# Mutating a minibinder against an Escherichia coli YhgA family transposase

Target, a transposase YhgA family protein from Escherichia coli: MFCWSVETSDGDGYIYCVIEHQSSAEKNMAFRLMRYATAAMQRHLDKGYDRVPLVVPLLFYHGETSPYPYSLNWLDEFDDPQLARQLYTEAFRWWISPSYLTMRSCNIGV

Starting binder: MSDEEKVNRIVEKIKSMPADGGSRLEFEVKAKSYKAAARFLLLLIDKMQADGLEANENIIATLRRIANAQ

Modelled complex:
């Protein structure tokens, strides 16, 4: 994995980009890109920032199947994509033990 | 170095990456605003779209909305 900073004209706004290069189509590529995106989010927080950065996942693809045959939206990879959208893109509390939930019930879906 | 020259360097790096290997390209766009960062990424996407650079359509639409925000 290779990472560097590209600074535009000036400033401290942070958007990360993760690019995967593929010559073949893979069914779970969108989920793999999301795994890499969340890893980048965590590395940013580990540097001492207090906000999770935006990470833009991109796929560089030149395989024989054109256009790319699988969705690049990771929520489409779930057995029930409508439920996945509800769980992960709206305000949501994870199912957790009652003691853990009461401790962290202030989870706010923003 | 202009933003276009910086994008061109990223384009060359992407084209030099081995396909299907264990490596990926990851970089941070440091900009004065999300608007500027989104414009930078849209320039990259525009330059490489015909070569096979793809993204989720909702992401592209979001970048365009950010780049055009007042």
């Amino acid at each position: 994995m290779f990472c560097w900073s590209v600074e535009t004209s000036d400033g401290d706004g942070y958007i990360y980009c993760v690019i995967e290069h593929q010559s073949s189509a893979e069914k779970n590529m969108a989920f793999r890109l999301m795994r890499y995106a969340t890893a980048a989010m965590q590395r940013h927080l580990d540097k001492g920032y207090d906000r999770v950065p935006l990470v833009v996942p991109l796929l560089f693809y030149h395989g024989e199947t054109s256009p790319y045959p699988y969705s690049l939206n990771w929520l489409d990879e779930f057995d029930d994509p409508q439920l996945a959208r509800q769980l992960y893109t709206e305000a949501f509390r994870w199912w957790i033990s009652p003691s853990y939930l009461t401790m962290r019930s202030c989870n706010i879906g923003v | 170095m202009s933003d276009e020259e910086k994008v061109n360097r990223i384009v060359e790096k992407i084209k030099s990456m081995p396909a299907d290997g264990g490596s990926r390209l990851e970089f941070e766009v440091k900009a004065k605003s999300y608007k500027a960062a989104a414009r930078f990424l849209l320039l990259l996407i525009d330059k490489m779209q015909a070569d096979g650079l793809e993204a989720n359509e909702n992401i592209i639409a979001t970048l365009r909305r950010i780049a055009n925000a007042q």

All structures and outcomes here were predicted by computer, and none has been tested experimentally.

## Trial 1: R24->A

R24->A, in the loop before the binder's strand, scored level with the parent, the starting design. Arginine had touched target M1 and Y36 while sitting near the like charge of target R43. Alanine lay against target E20 and Y36 and formed a backbone hydrogen bond with target F2. Any relief from repulsion may have been offset by contacts lost elsewhere, and the mutation was not kept.

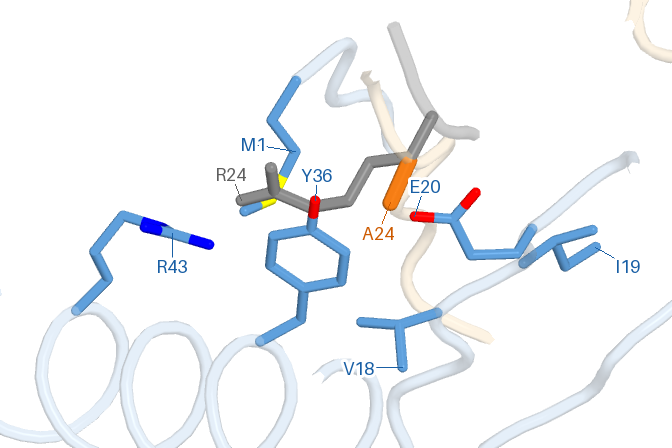
R24->A, with the old side chain gray, the new one orange, and target residues including M1, E20, Y36 and R43 blue. Only one of the repeated predictions is pictured each time, with dashes for its possible hydrogen bonds; the text goes by what most predictions agree on, which may be fewer bonds.

## Trial 2: A38->E/L44->M

A38->E/L44->M, both in the second helix, ranked far worse than the parent. Binder A38 had made no consistent target contact, and L44 had only grazed target I19 and L58. The mutant could not be placed reliably on the target. Disturbed packing within the binder is one possible cause, but neither mutation can be blamed individually.

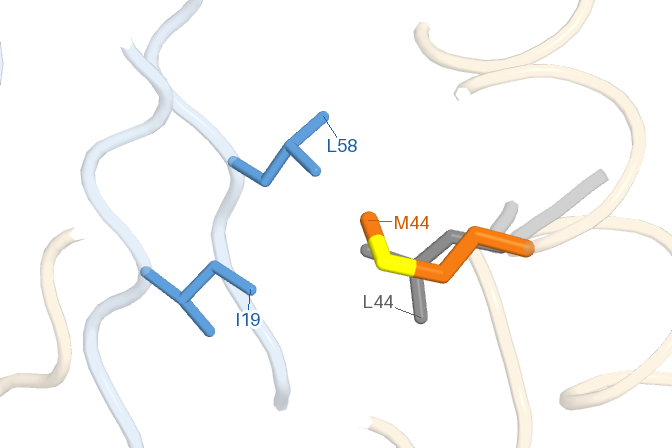
L44->M with target I19 and L58.

## Trial 3: A19->L/K32->S

The loop mutations A19->L/K32->S left the ranking essentially unchanged and were not kept. Leucine stayed against target H21 and exchanged target Q22 for H62, while serine added hydrogen bonds to target D10. Binder D20 lost its backbone pairing with target H21, so gains and losses may have cancelled.

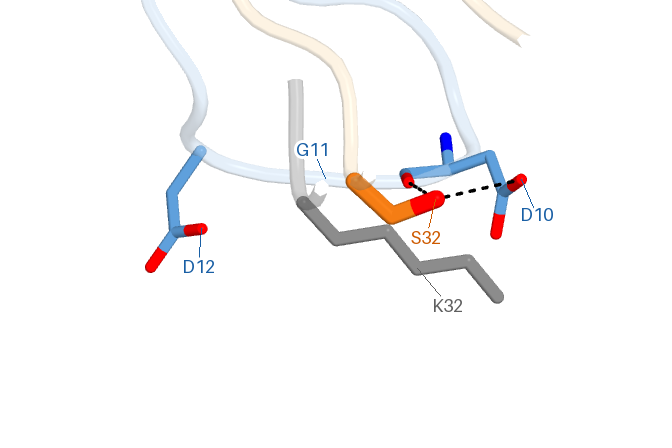
K32->S with target D10, G11 and D12.

## Trial 4: A31->V

A31->V, at the end of the strand, was computed to be neutral, and the parent stayed. Valine lost alanine's contact with target T8 but retained the backbone hydrogen bonds to target D12 and G13. The backbone, which both residues supply equally, probably mattered most here.

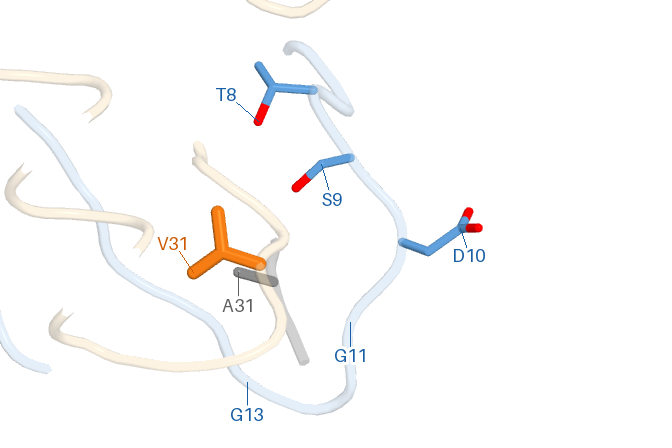
A31->V with target T8, D10 and G13.

## Trial 5: A55->L

A55->L, in the loop before the third helix, scored below the parent. Alanine had no lasting target contact, and leucine only brushed target L59 and F60. The extra hydrophobic bulk found little to bury itself against, although the contacts did not explain the decline.

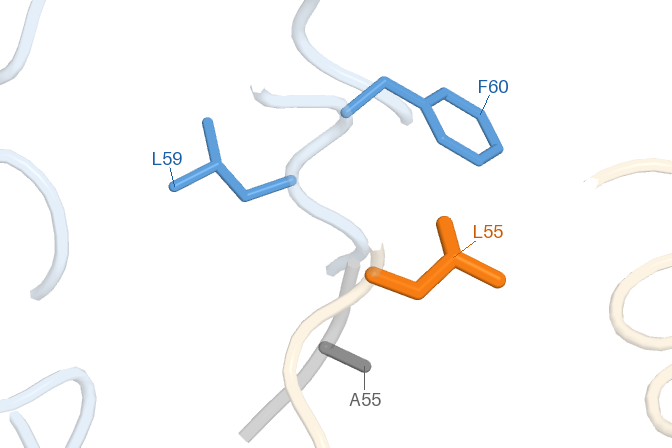
A55->L near target L59 and F60, with the old binder overlaid on the new pose.

## Trial 6: D51->A

D51->A, in the second helix, made no appreciable difference and was dropped. Neither residue engaged the target consistently, which suggests that this negative charge contributed little to the interface.

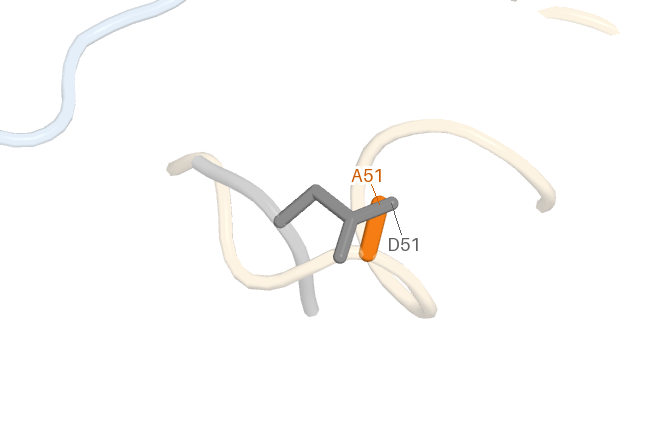
D51->A, with the old binder overlaid on the new pose and no target residue near enough to draw.

## Trial 7: E26->W

With E26->W, in the strand, the modelled interface deteriorated. Glutamate had formed a salt bridge with target R43. Tryptophan kept the backbone pairing and spread onto target Y16, A40 and R43, but could not complement the charge, and binder L25 lost its packing against target I19. The broader contact, even with a new salt bridge from binder R24 to target E20, apparently did not repay those losses.

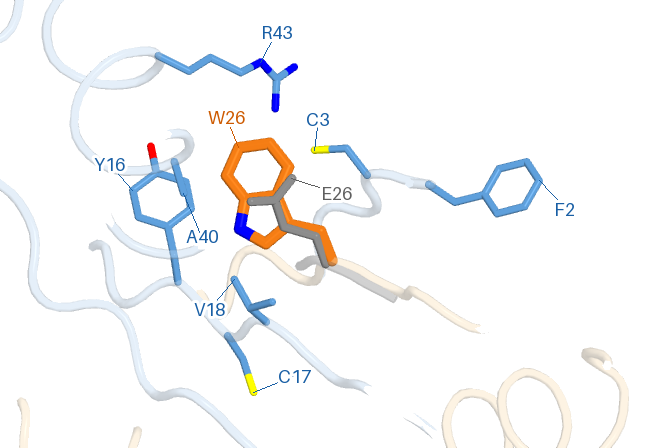
E26->W with target Y16, V18, A40 and R43.

## Trial 8: K13->R/A55->L

K13->R/A55->L, in the first helix and a later loop, was disfavored by the calculation. Lysine had rested against the target's aromatic F2 and W4, whereas arginine scarcely reached F2. Leucine now met target L58. Since A55->L was unfavorable alone, the effect of K13->R remained uncertain.

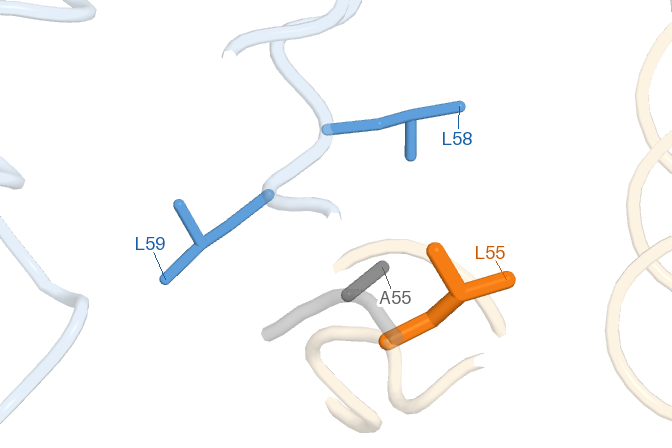
A55->L near target L58 and L59, with the old binder overlaid on the new pose.

## Trial 9: E28->P

E28->P, in mid-strand, ranked better and became the new parent. Glutamate had made backbone hydrogen bonds with target W4 and V6 and contacted target S5, Y14 and Y16. Proline, which has no backbone NH to donate, gave up that pairing, kept the tyrosine contacts and gained a backbone hydrogen bond to target T8.

Proline often disrupts strands, so this result is instructive. Its ring may have suited the aromatic surface, or removing the glutamate may itself have been the benefit.

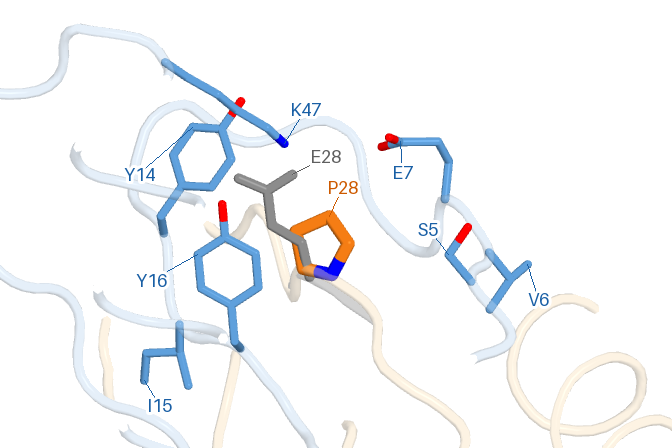
E28->P with target S5, V6, Y14 and Y16.

## Trial 10: Y34->M

Y34->M, in the second helix, ranked alongside the new parent and was not adopted. Methionine covered target I15 and L54 just as tyrosine had, suggesting that this hydrophobic patch did not require an aromatic ring or a hydroxyl.

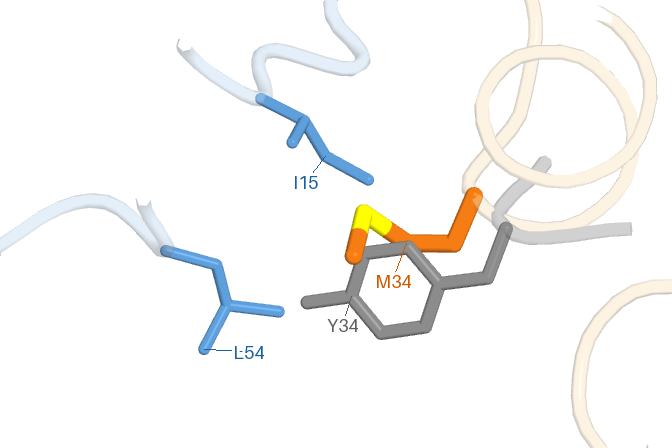
Y34->M with target I15 and L54.

## Trial 11: Y34->S

Y34->S, at the same helical position, was computed to be unfavorable. Small, polar serine lost target I15 and L54 and only skimmed target Y14. Together with the methionine result, this pointed to a need for enough nonpolar bulk to reach the patch.

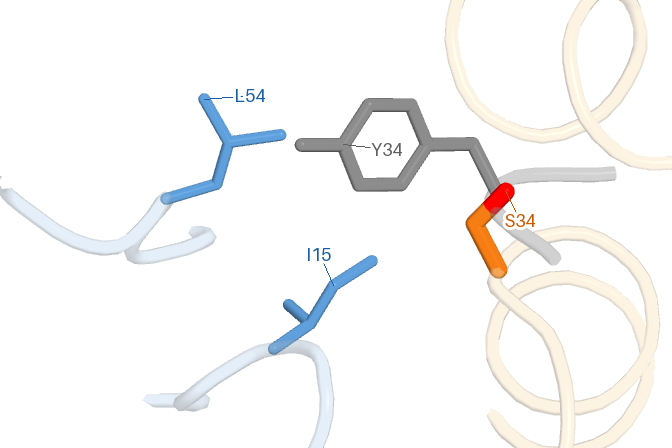
Y34->S with target I15 and L54.

## Trial 12: R24->I

R24->I, just before the strand, ranked worse. In this parent, arginine had a backbone hydrogen bond with target F2. Isoleucine lost it, despite touching target M1, E20 and Y36. Alanine had made that bond and been tolerated, so isoleucine's branched shape was a likelier problem than the missing charge.

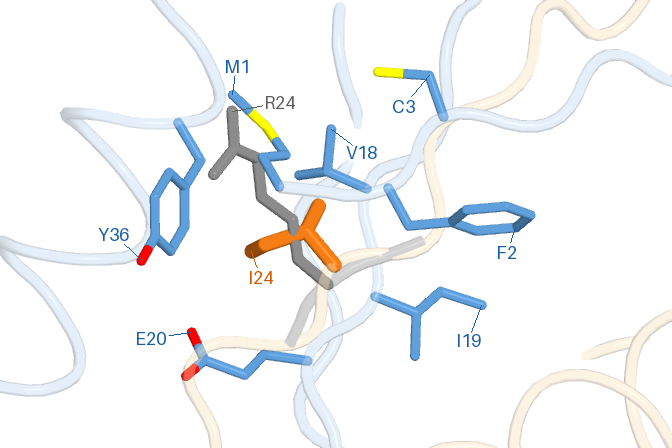
R24->I with target M1, F2, E20 and Y36.

## Trial 13: A19->S

The loop mutation A19->S scored about the same as the parent and was set aside. Serine preserved the contacts with target H21 and Q22 and added hydrogen bonds to target S23. Such bonds may gain little when they merely replace bonds to water.

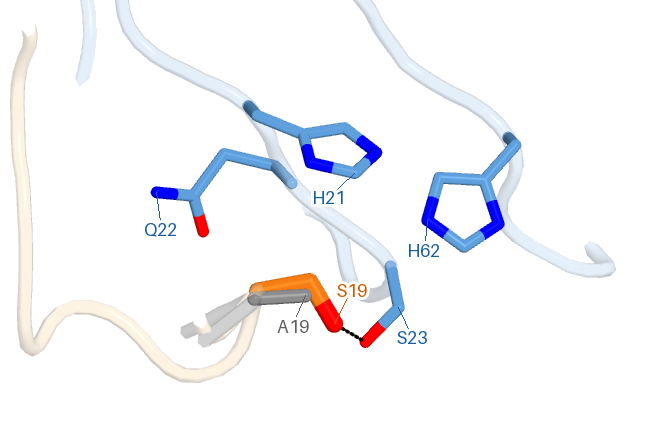
A19->S with target H21, Q22 and S23.

## Trial 14: D20->S

D20->S, next along that loop, scored below the parent. Aspartate had paired its backbone with target H21 and hydrogen-bonded to target S23 and S24. Serine made only glancing contact with target E20, H21 and Q22. The carboxylate, able to accept several hydrogen bonds at once, probably anchored this loop.

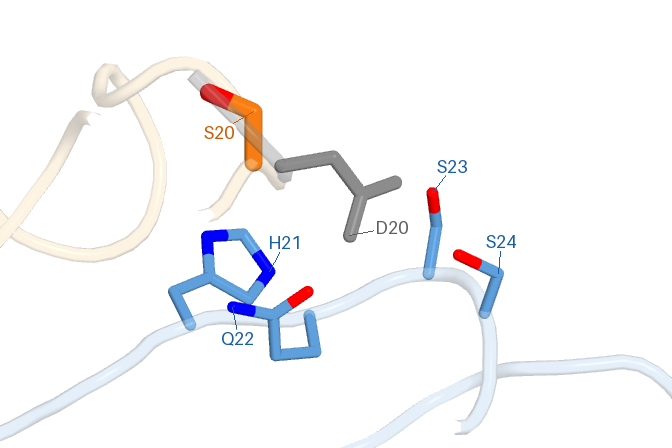
D20->S with target H21, Q22, S23 and S24.

## Trial 15: L41->I/E54->I

With L41->I/E54->I, the modelled interface improved, and both mutations were carried forward. In the second helix, I41 kept leucine's contacts with target C17 and V56 and added target I15. In the following loop, E54 had touched target Y61 and P67 and hydrogen-bonded to target Y61, S66 and Y68. Its replacement instead paired backbones with target L59 and nestled against target L59, Y68 and L72.

Better burial of nonpolar surface is a plausible explanation, but neither mutation was tried alone, so the credit belonged to the pair.

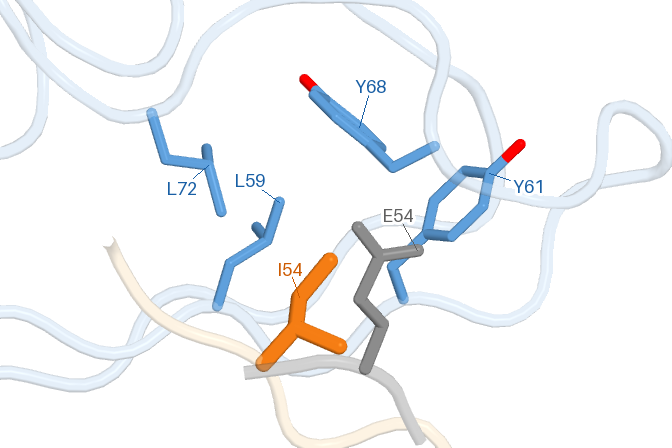
E54->I with target L59, Y61, Y68 and L72, and the old binder overlaid on the new pose.

## Trial 16: L53->Q

L53->Q, in the same loop, ranked worse than the updated parent. Leucine had sat against target L58 and F60. Glutamine left them for target Y61 and P67, hydrogen-bonding to the target backbone at Y61 and Y68. These polar contacts seemingly could not replace the hydrophobic packing.

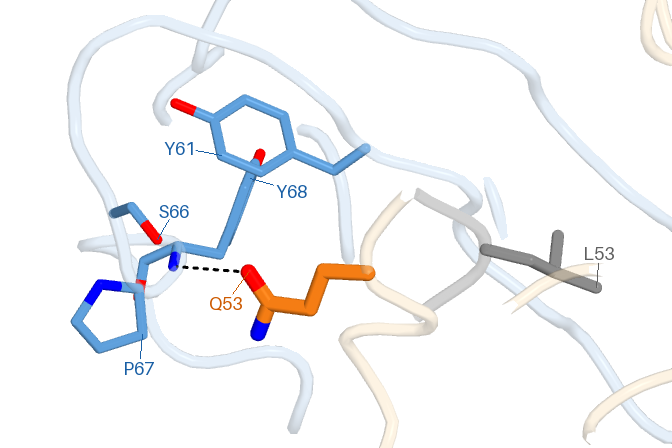
L53->Q with target Y61, P67 and Y68, and the old binder overlaid on the new pose.

## Trial 17: P28->R

The strand mutation P28->R was computed to be neutral, so proline stayed. Arginine retained the contacts with target Y14 and Y16, restored a backbone bond to target V6 and hydrogen-bonded to target Y49. Proline's ring therefore seemed dispensable, consistent with the earlier gain having come from removing glutamate.

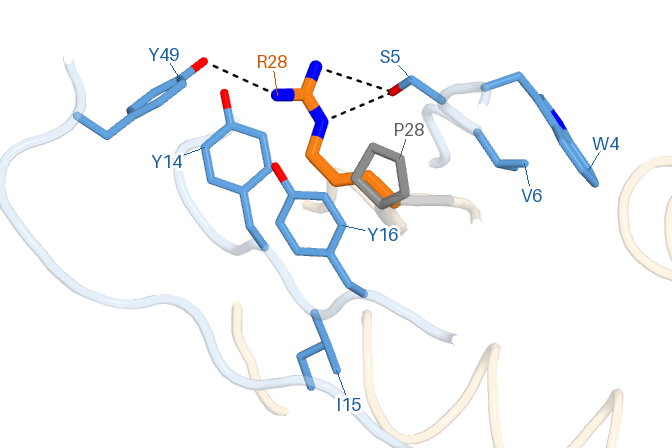
P28->R with target V6, Y14, Y16 and Y49.

## Trial 18: E26->N/L53->Q

E26->N/L53->Q, a strand and a loop mutation, scored far below the parent. Asparagine kept only the contact with target V18, losing target C3 and A40, the backbone bond to target W4 and the salt bridge to target R43. Glutamine again abandoned target L58 and F60. Because L53->Q alone had cost less, E26->N probably added damage of its own.

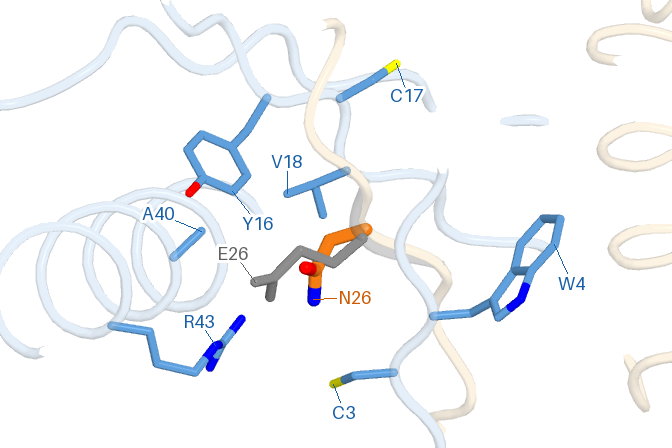
E26->N with target C3, W4, V18, A40 and R43.

## The final design: E28->P/L41->I/E54->I

The best design carried E28->P/L41->I/E54->I. It ranked far better than the start, and its interface was predicted with confidence.

Final binder: MSDEEKVNRIVEKIKSMPADGGSRLEFPVKAKSYKAAARFILLLIDKMQADGLIANENIIATLRRIANAQ

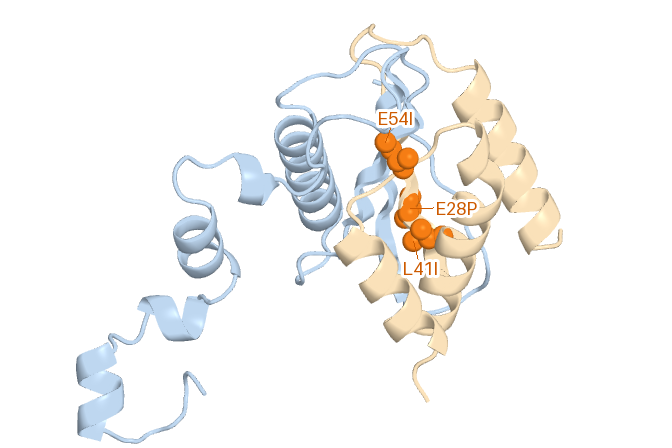
The final complex, with the target pale blue, the binder pale orange and the mutated side chains as orange spheres.

## What this target wants from a binder

The predictions favored a binder whose strand, residues 25 to 31, paired with the target's backbone, supported by hydrophobic side chains from the helices and loops. They preferred a large, mostly nonpolar residue at binder position 34 for target I15 and L54, leucine at binder position 53 for target L58 and F60, and isoleucines at binder positions 41 and 54, judged together.

The favored polar anchors were binder D20, facing target S23, and binder E26, facing target R43. At binder position 28, proline or arginine suited target Y14 and Y16.

The calculations argued against replacing those anchors, putting serine at binder position 34 or glutamine at 53, and using isoleucine at 24, glutamate at 28, leucine at 55 or the pair A38->E/L44->M. Extra hydrogen bonds from binder positions 19 and 32 brought no predicted gain.